Client: The target is a DUF982 domain-containing protein: MNIPEIPFRVPVRARLLNGLDHSFLSVYDALDFLEYEWPSRRGERYEQALHHCRAALNNLAPVELAREAFISACLEAGMPLTVEQAPLAGRVRVKGHPPPPSTS

The starting nanobody, numbered sequentially along its chain, is: EVQLVESGGRLVRTGGSLRLSCAASGRTSDTLYNGWFRQAPGKEREVVAAINVENGETWHADFVKGRFTISRDNAKNTVYLQMNSLKPEDTAVYYCAALVKEGRDSSDVYWGQGTQVTVSS

A model of the two together, with the target as the first chain:
């Protein structure tokens, strides 16, 4: 049985505690991070995000509630949101590197 | 354990309005969200609207936006769905749902028995 990823309409991009930015593209991505890579595995917002994301992955809750719960957990853990920059908004593509293929 | 009882479903005409209620009883203090789902004959169950109990934020599916509004009375542990501008395609059994925290790492979704809404032309 395949578990669907359930993409976010808008990715969640956060500054992790190691100082690097990471983009979470789906409920599955967020839940995987919550279950296996979360820094302290503590906090009310962390626990709510875990439950909301699990429900959303099972089609028992809307993706947007899970996304907001995940954002709240990130903020609680000291991982603020960062702005994802569009390719044409102040970034210059290095010549000769093909873009990633679009997925459908 | 949580029990949910829907009420208010009935036959209404196109363009009409209806309010559904869902009373929650039992162990309700750890409810994370309430939602309304619907299922029409031959179709998959779909989420209609949801409300986060902690912060009161709401979400509505695109197909009902501007027409349906979810709300919750925290003191009564009752969630409502106000349905305006009803269309025949809104005909379905409507189910109330609650996501309830059972432990630090566990949760369950509880369902009511459903209430029938029929919209005639």
């Amino acid at each position: 049985m395949n578990i669907p990823e359930i993409p976010f309409r808008v990715p969640v991009r956060a500054r992790l505690l190691n100082g690097l930015d990471h983009s979470f593209l789906s409920v599955y991505d967020a839940l995987d991070f919550l279950e296996y890579e979360w820094p302290s595995r503590r906090g009310e917002r962390y626990e709510q995000a875990l439950h909301h994301c699990r429900a959303a992955l099972n089609n028992l809750a809307p993706v947007e509630l899970a996304r907001e719960a995940f954002i709240s957990a990130c903020l609680e853990a000291g991982m603020p949101l960062t702005v994802e920059q569009a390719p044409l908004a102040g970034r210059v593509r290095v010549k000769g590197h093909p873009p990633p293929p679009s997925t459908s | 354990e949580v029990q949910l009882v829907e009420s208010g479903g009935r036959l209404v005409r196109t363009g009409g309005s209806l309010r559904l209620s869902c009373a929650a009883s039992g162990r309700t203090s750890d409810t994370l969200y309430n939602g309304w789902f619907r299922q029409a004959p031959g179709k998959e169950r779909e989420v209609v609207a949801a409300i986060n109990v902690e912060n009161g934020e709401t979400w509505h599916a695109d197909f009902v936006k501007g027409r349906f509004t979810i709300s919750r009375d925290n003191a009564k542990n009752t969630v409502y769905l106000q349905m305006n501008s009803l269309k025949p395609e809104d005909t379905a059994v409507y189910y109330c749902a609650a996501l309830v925290k059972e432990g630090r790492d566990s949760s369950d979704v509880y369902w009511g028995q459903g209430t029938q809404v029929t919209v005639s032309s």

Consultant: All structures and outcomes here are computed predictions, not laboratory measurements.

Client: What does K101R do in the binder's CDR3?

Consultant: It comes out ahead in the prediction and becomes the parent. Lys101 lies against target His51 and forms a salt bridge with target Glu47; arginine keeps only the histidine contact. The benefit may be indirect: binder Tyr33 picks up target Leu60 as binder Val109 releases it, binder Asp105 reaches target Leu50, and binder Arg104 gains a backbone hydrogen bond to His51.

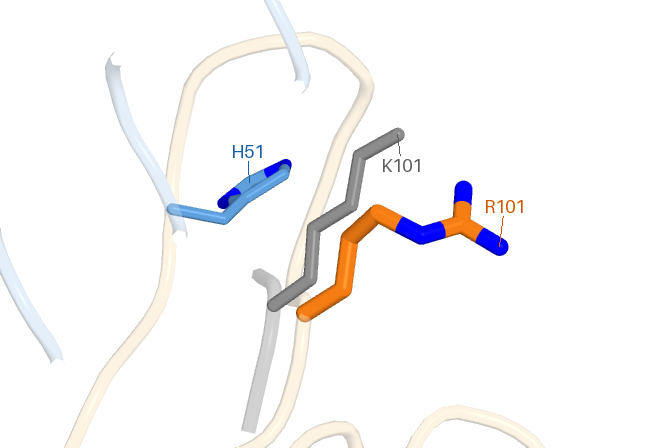
K101R beside target His51, with the old side chain gray, the new one orange and the target blue. Dashes in these pictures mark polar contacts in a single prediction; the text counts only contacts that most of the models share.

Client: And D105T, further along that loop?

Consultant: The prediction puts it far ahead, so it is carried forward. Threonine gives up aspartate's salt bridge with target Arg41 but retains the packing against target Leu50 and the backbone hydrogen bond to target Arg54. Binder Leu99, Ser107 and Val109 also gain packing. A neutral side chain with a methyl group plausibly suits the neighboring leucine better than a charged one.

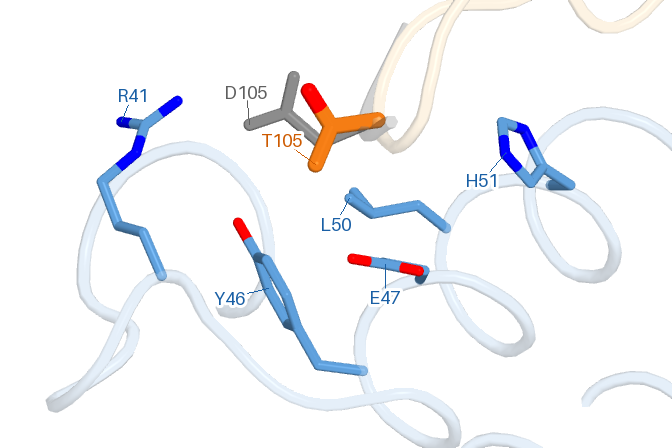
D105T among target Arg41, Tyr46, Glu47, Leu50 and His51.

Client: How does L99F fare, near the start of CDR3?

Consultant: It comes out far behind the parent. Leu99 rests against Arg54 and Ala55 on the target's helix, whereas the phenylalanine design has no reliable placement. The ring may be hard to accommodate in this parent, but there are no contacts to confirm that.

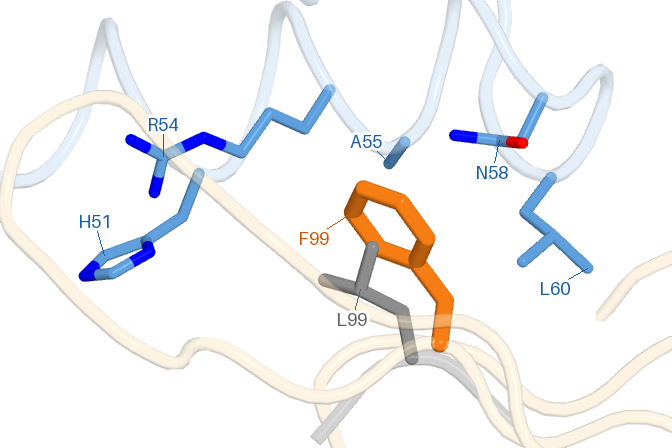
L99F overlaid on the parent's pose, near target Arg54 and Ala55.

Client: What about L99Y, S106T and V109L together?

Consultant: This CDR3 combination lands far behind in the prediction. Tyr99 keeps leucine's contacts and adds target Leu60, while Leu109 loses Leu60 and retains target Asn58. Binder position 106 only grazes the target either way. Binder Ser107 loses its packing on target His51 and its hydrogen bond to target Arg54, so the added bulk may disturb the loop, though no single mutation can be blamed.

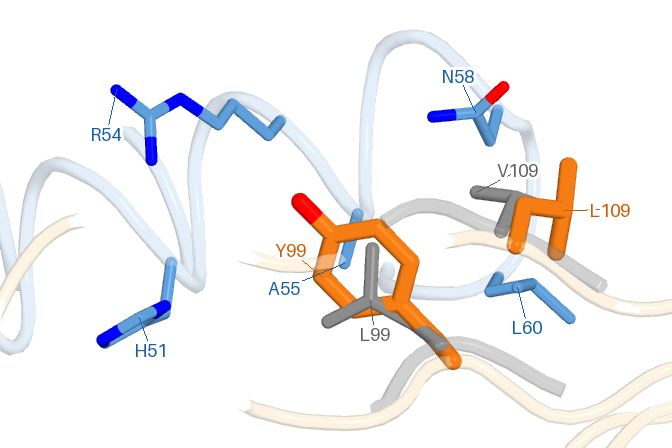
L99Y and V109L with target Arg54, Ala55, Asn58 and Leu60.

Client: And N34M in CDR1, with L99F and R104S?

Consultant: Far behind, with no dependable predicted complex. In the parent, Asn34 only brushes target Leu60, but Arg104 packs against target Glu47 and pairs with its charge, which serine cannot do. L99F alone already sets this parent far back, so the effects of the other mutations are unclear.

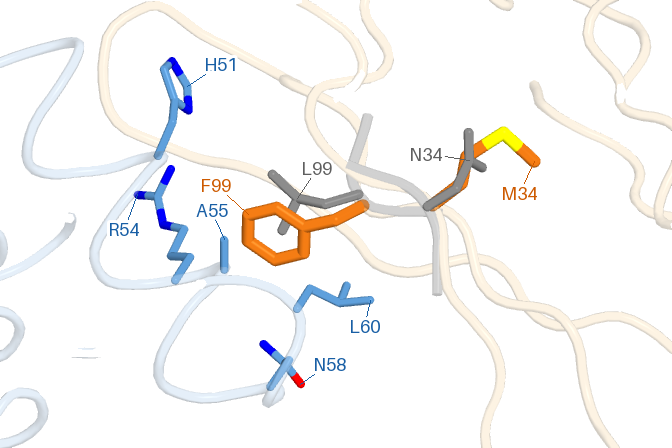
L99F and N34M overlaid on the parent's pose, near target Arg54, Ala55 and Leu60.

Client: What happens with L99T?

Consultant: The design falls far behind in the prediction, and its position on the target becomes uncertain. Threonine is shorter and more polar than leucine, so it probably covers target Arg54 and Ala55 poorly.

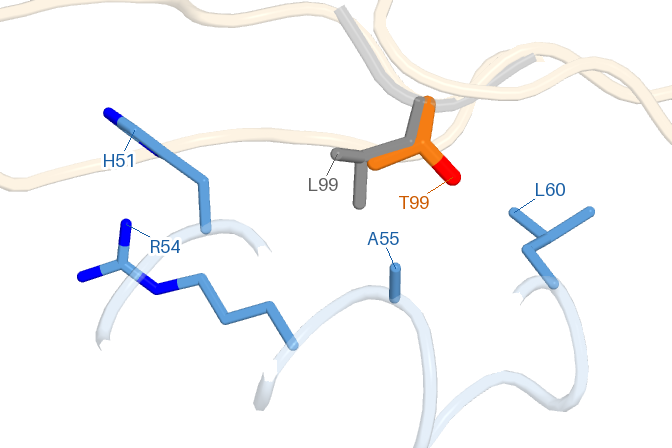
L99T overlaid on the parent's pose, beside target Arg54 and Ala55.

Client: How about Y33W in CDR1?

Consultant: That comes out far behind. Binder Tyr33 hydrogen-bonds to target His52 and nestles among target His52, Ala55, Leu60, Ala61 and Leu65. With tryptophan, no convincing arrangement emerges. It lacks the hydroxyl and may be too large for this site between the target's helices and loop.

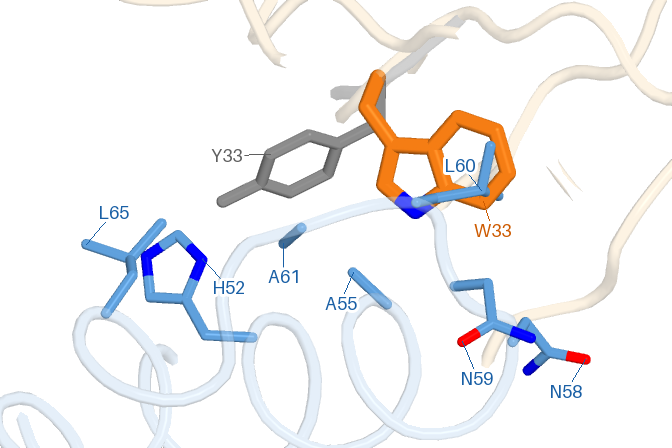
Y33W overlaid on the parent's pose, among target His52, Ala55, Leu60, Ala61 and Leu65.

Client: What does S107H do in CDR3?

Consultant: It leaves the design far behind in the prediction. Binder Ser107 sits against target His51 and hydrogen-bonds to both it and target Arg54. The mutant cannot be placed reliably, perhaps because a ring crowds a space suited to serine's small size.

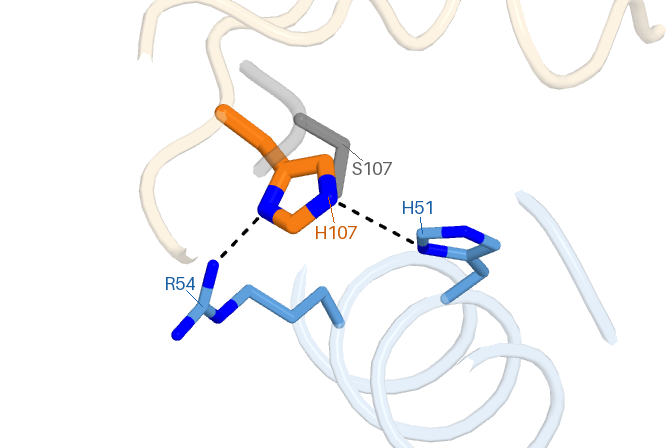
S107H beside target His51 and Arg54.

Client: And R101Y?

Consultant: This one comes out behind, so arginine stays. Both side chains lie against target His51, but with tyrosine, binder Ser107 stops packing on that histidine. The cost may come from a small rearrangement of the loop.

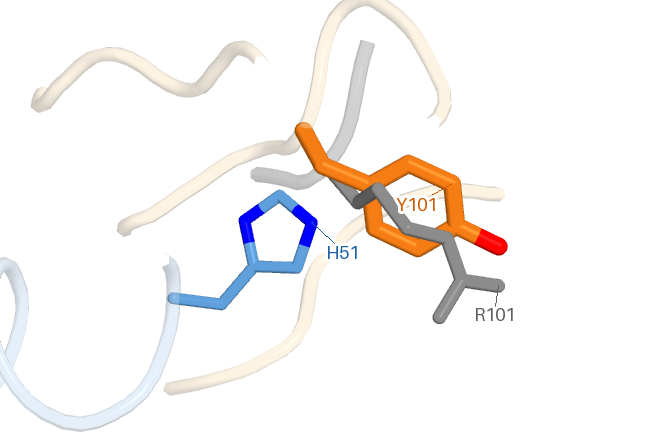
R101Y beside target His51.

Client: What about T31I in CDR1 and N52L in CDR2, together with L99F?

Consultant: They come out ahead in the prediction, and all three enter the parent. Phe99 keeps leucine's contacts with target Arg54 and Ala55 and adds target His51. Binder position 31 makes no consistent contact before or after. Binder Leu52 skims target Leu65, as asparagine does, and now target His52 too.

Elsewhere, binder Leu32 moves from target His51 to His52, binder Trp59 gains target Leu65 as binder Tyr33 loses it, and binder Gly103 gains a backbone hydrogen bond to His51 as binder Ser107 loses its bond there. Since L99F alone falls far behind, one or both companions apparently change how the ring is accommodated, though their sparse contacts don't show how.

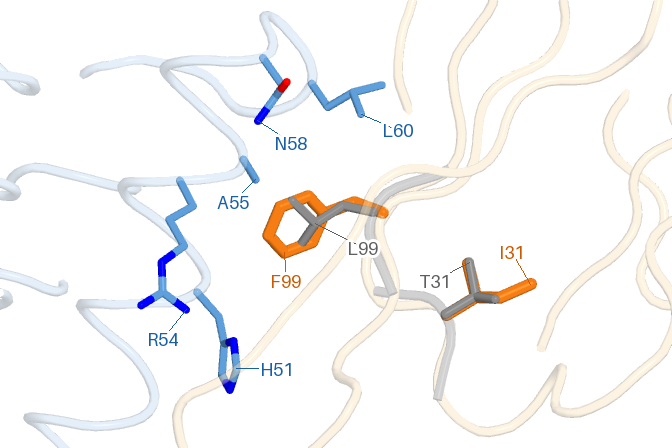
L99F and T31I, with target His51, Arg54 and Ala55 in view.

Client: How does S107T fare on this parent?

Consultant: It ends up far behind. Threonine preserves serine's hydrogen bond to target Arg54 and adds packing on target His51, but the binder shifts. Its Leu32 returns from target His52 to His51, and its Gly103 loses the backbone bond to His51. Even an extra methyl group seems enough to unsettle the fit.

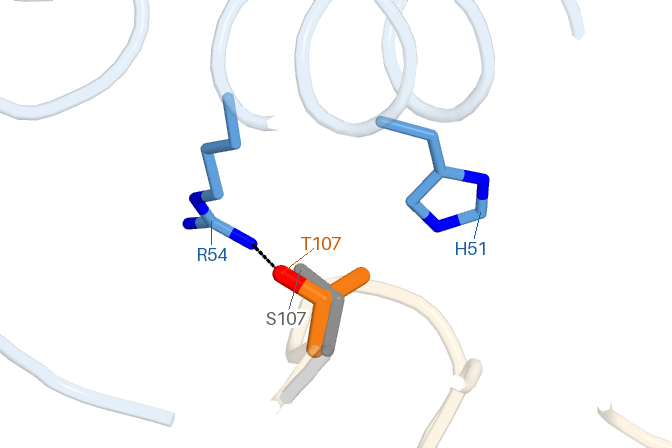
S107T beside target His51 and Arg54.

Client: And N34V, G35L and F99Q?

Consultant: The prediction places these far behind and gives no trustworthy complex. The parent's Asn34 and Gly35 only skirt target Leu60, while its Phe99 covers target His51, Arg54 and Ala55. Losing that ring to polar glutamine could hurt, as could adding bulk at the glycine, but the effects aren't separated.

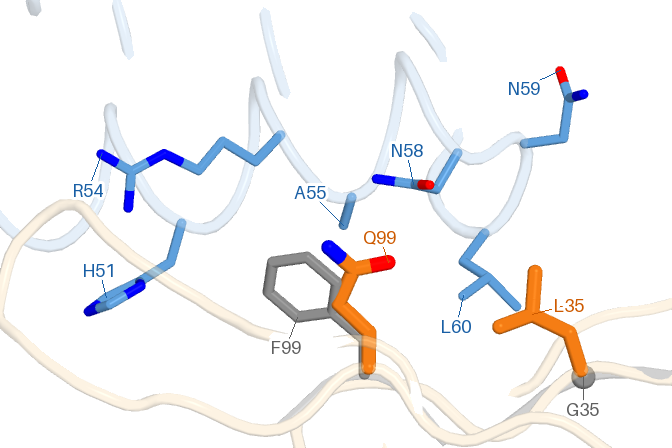
F99Q and G35L overlaid on the parent's pose, near target His51, Arg54, Ala55 and Leu60.

Client: What does Y33W do in the current parent?

Consultant: Again it comes out far behind, with no settled placement. The parent's Tyr33 still hydrogen-bonds to target His52 and contacts target Ala55, Leu60 and Ala61. The same result in two parents suggests that tyrosine's size, its hydroxyl or both matter.

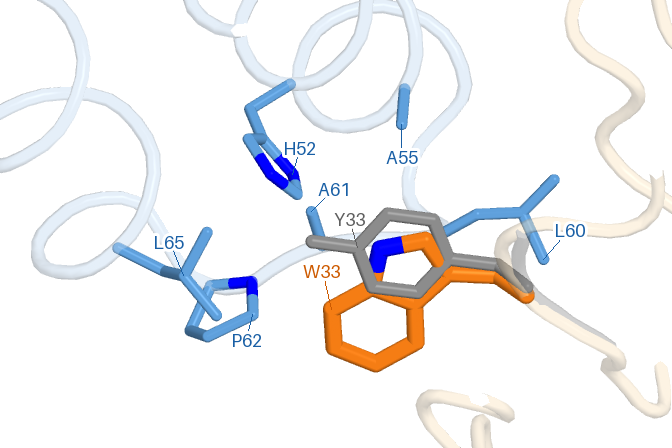
Y33W overlaid on the parent's pose, among target His52, Ala55, Leu60 and Ala61.

Client: And G35A by itself?

Consultant: It drops far behind in the prediction, and the binder's placement becomes uncertain. The faint contact between binder Gly35 and target Leu60 doesn't explain so large an effect. There may be no room for a side chain, or the binder may need glycine's backbone freedom.

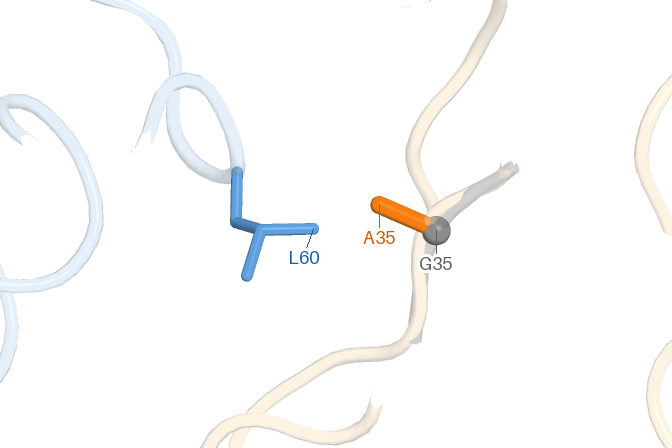
G35A overlaid on the parent's pose, beside target Leu60.

Client: How about F99Y?

Consultant: Tyrosine comes out far behind. It keeps phenylalanine's contacts, reaches target Leu60 and hydrogen-bonds to the backbone of target His51. Binder Arg101 also gains a bond to His51, but binder Gly103 loses its own, and binder Leu32 slips from target His52 to His51. Accommodating the hydroxyl may cost more than the new contacts return.

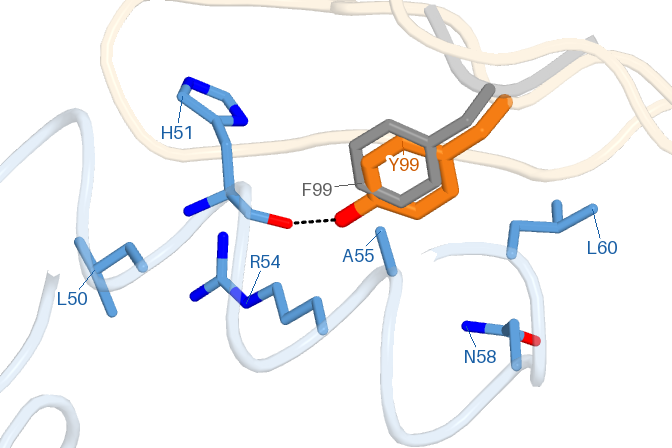
F99Y among target His51, Arg54, Ala55 and Leu60.

Client: What comes of G35N, W59Y and S107T?

Consultant: A design far behind in the prediction, without a clear binding arrangement. Trp59, in the binder's CDR2, covers target Pro62 and Leu65, and tyrosine offers less nonpolar surface. However, S107T and another replacement of Gly35 each do badly alone, so this says little about W59Y.

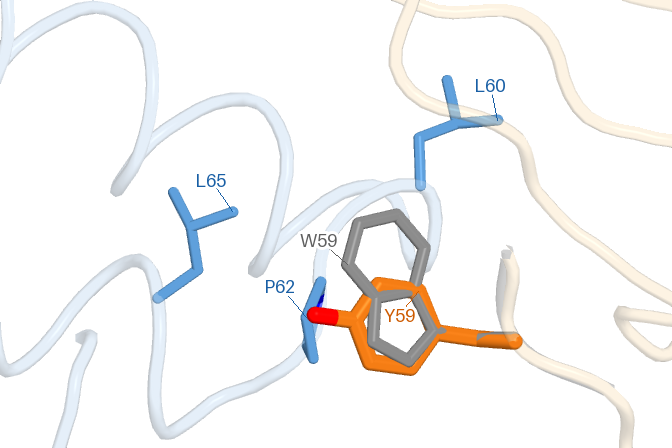
W59Y overlaid on the parent's pose, near target Leu60, Pro62 and Leu65.

Client: And R104V in CDR3?

Consultant: That comes out far behind the parent. Arg104 lies along target Glu47 and makes a backbone hydrogen bond to target His51, while valine holds no lasting contact. The binder shifts, its Trp59 leaving target Leu65 and its Gly103 losing the bond to His51. Arginine's reach, and perhaps its charge, probably help position the loop.

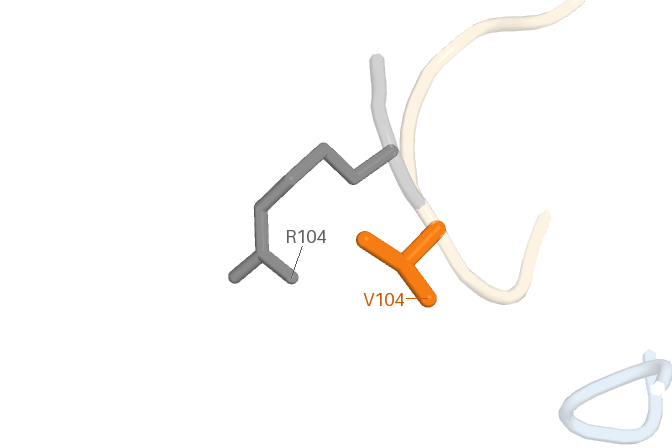
R104V with the parent overlaid on the new pose and no target residue near enough to draw.

Client: How do Y33R, A50V and R101Y fare together?

Consultant: They come out far behind in the prediction, and the complex is poorly defined. Arginine replaces the binder's Tyr33 ring between target His52 and Leu60, and valine adds bulk in CDR2 where binder Ala50 meets target Leu60. R101Y, beside target His51, already loses ground alone in an earlier parent. Each could hurt, but their shares are unknown.

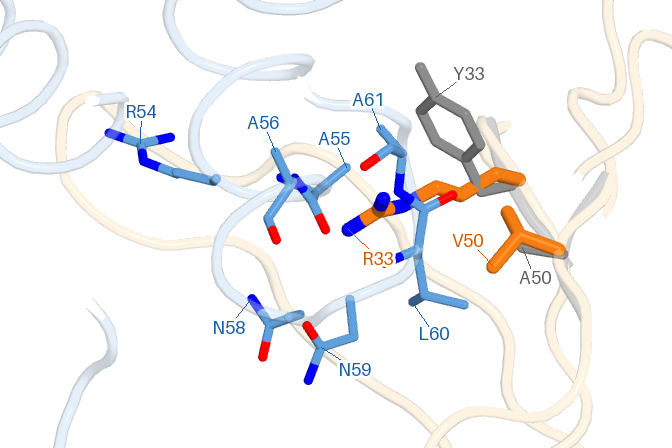
Y33R and A50V overlaid on the parent's pose, near target Ala55, Asn59, Leu60 and Ala61.

Client: What about F99L, R101P and T105D?

Consultant: Together they fall far behind in the prediction, with no credible placement. The parent's Phe99 and Arg101 both meet target His51, and its Thr105 meets target Leu50. The mutations remove the ring, constrain the backbone with proline and undo the favorable D105T; any of these could contribute.

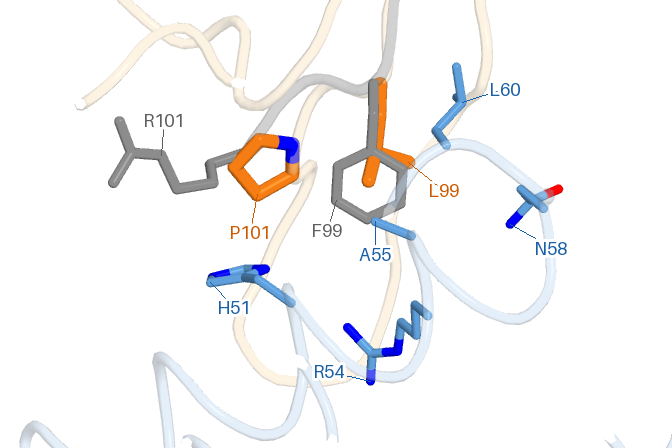
F99L and R101P overlaid on the parent's pose, near target His51, Arg54 and Ala55.

Client: Which design leads overall?

Consultant: The one carrying T31I, N52L, L99F, K101R and D105T, which comes out far ahead of the start and has a confidently predicted interface. Its sequence is: EVQLVESGGRLVRTGGSLRLSCAASGRTSDILYNGWFRQAPGKEREVVAAILVENGETWHADFVKGRFTISRDNAKNTVYLQMNSLKPEDTAVYYCAAFVREGRTSSDVYWGQGTQVTVSS

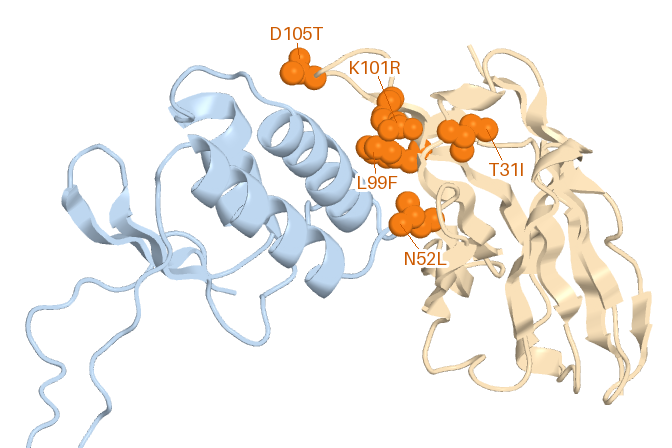
The whole final complex, with the target pale blue, the binder pale orange and the side chains that differ from the start as orange spheres.

Client: What does this target want from a binder?

Consultant: The predictions favor close packing over the target's helix from Glu47 to Asn58 and the loop that follows. At the center, they favor binder Tyr33, hydrogen-bonded to target His52, and a nonpolar side chain at binder position 99 over target Arg54 and Ala55. Phenylalanine comes out ahead there only alongside T31I and N52L. Binder Phe37, Val47, Ala50 and Trp59 cover the target's stretch from Asn59 to Leu65, though none is mutated alone.

In CDR3, they favor arginine at 101 against target His51, arginine at 104 along target Glu47, neutral threonine at 105 beside target Leu50, and small serine at 107 bonded to target Arg54. They disfavor tryptophan at binder position 33, any tested replacement of Gly35, polar groups at 99, aspartate at 105 and extra bulk at 107, even where a mutation adds a contact of its own.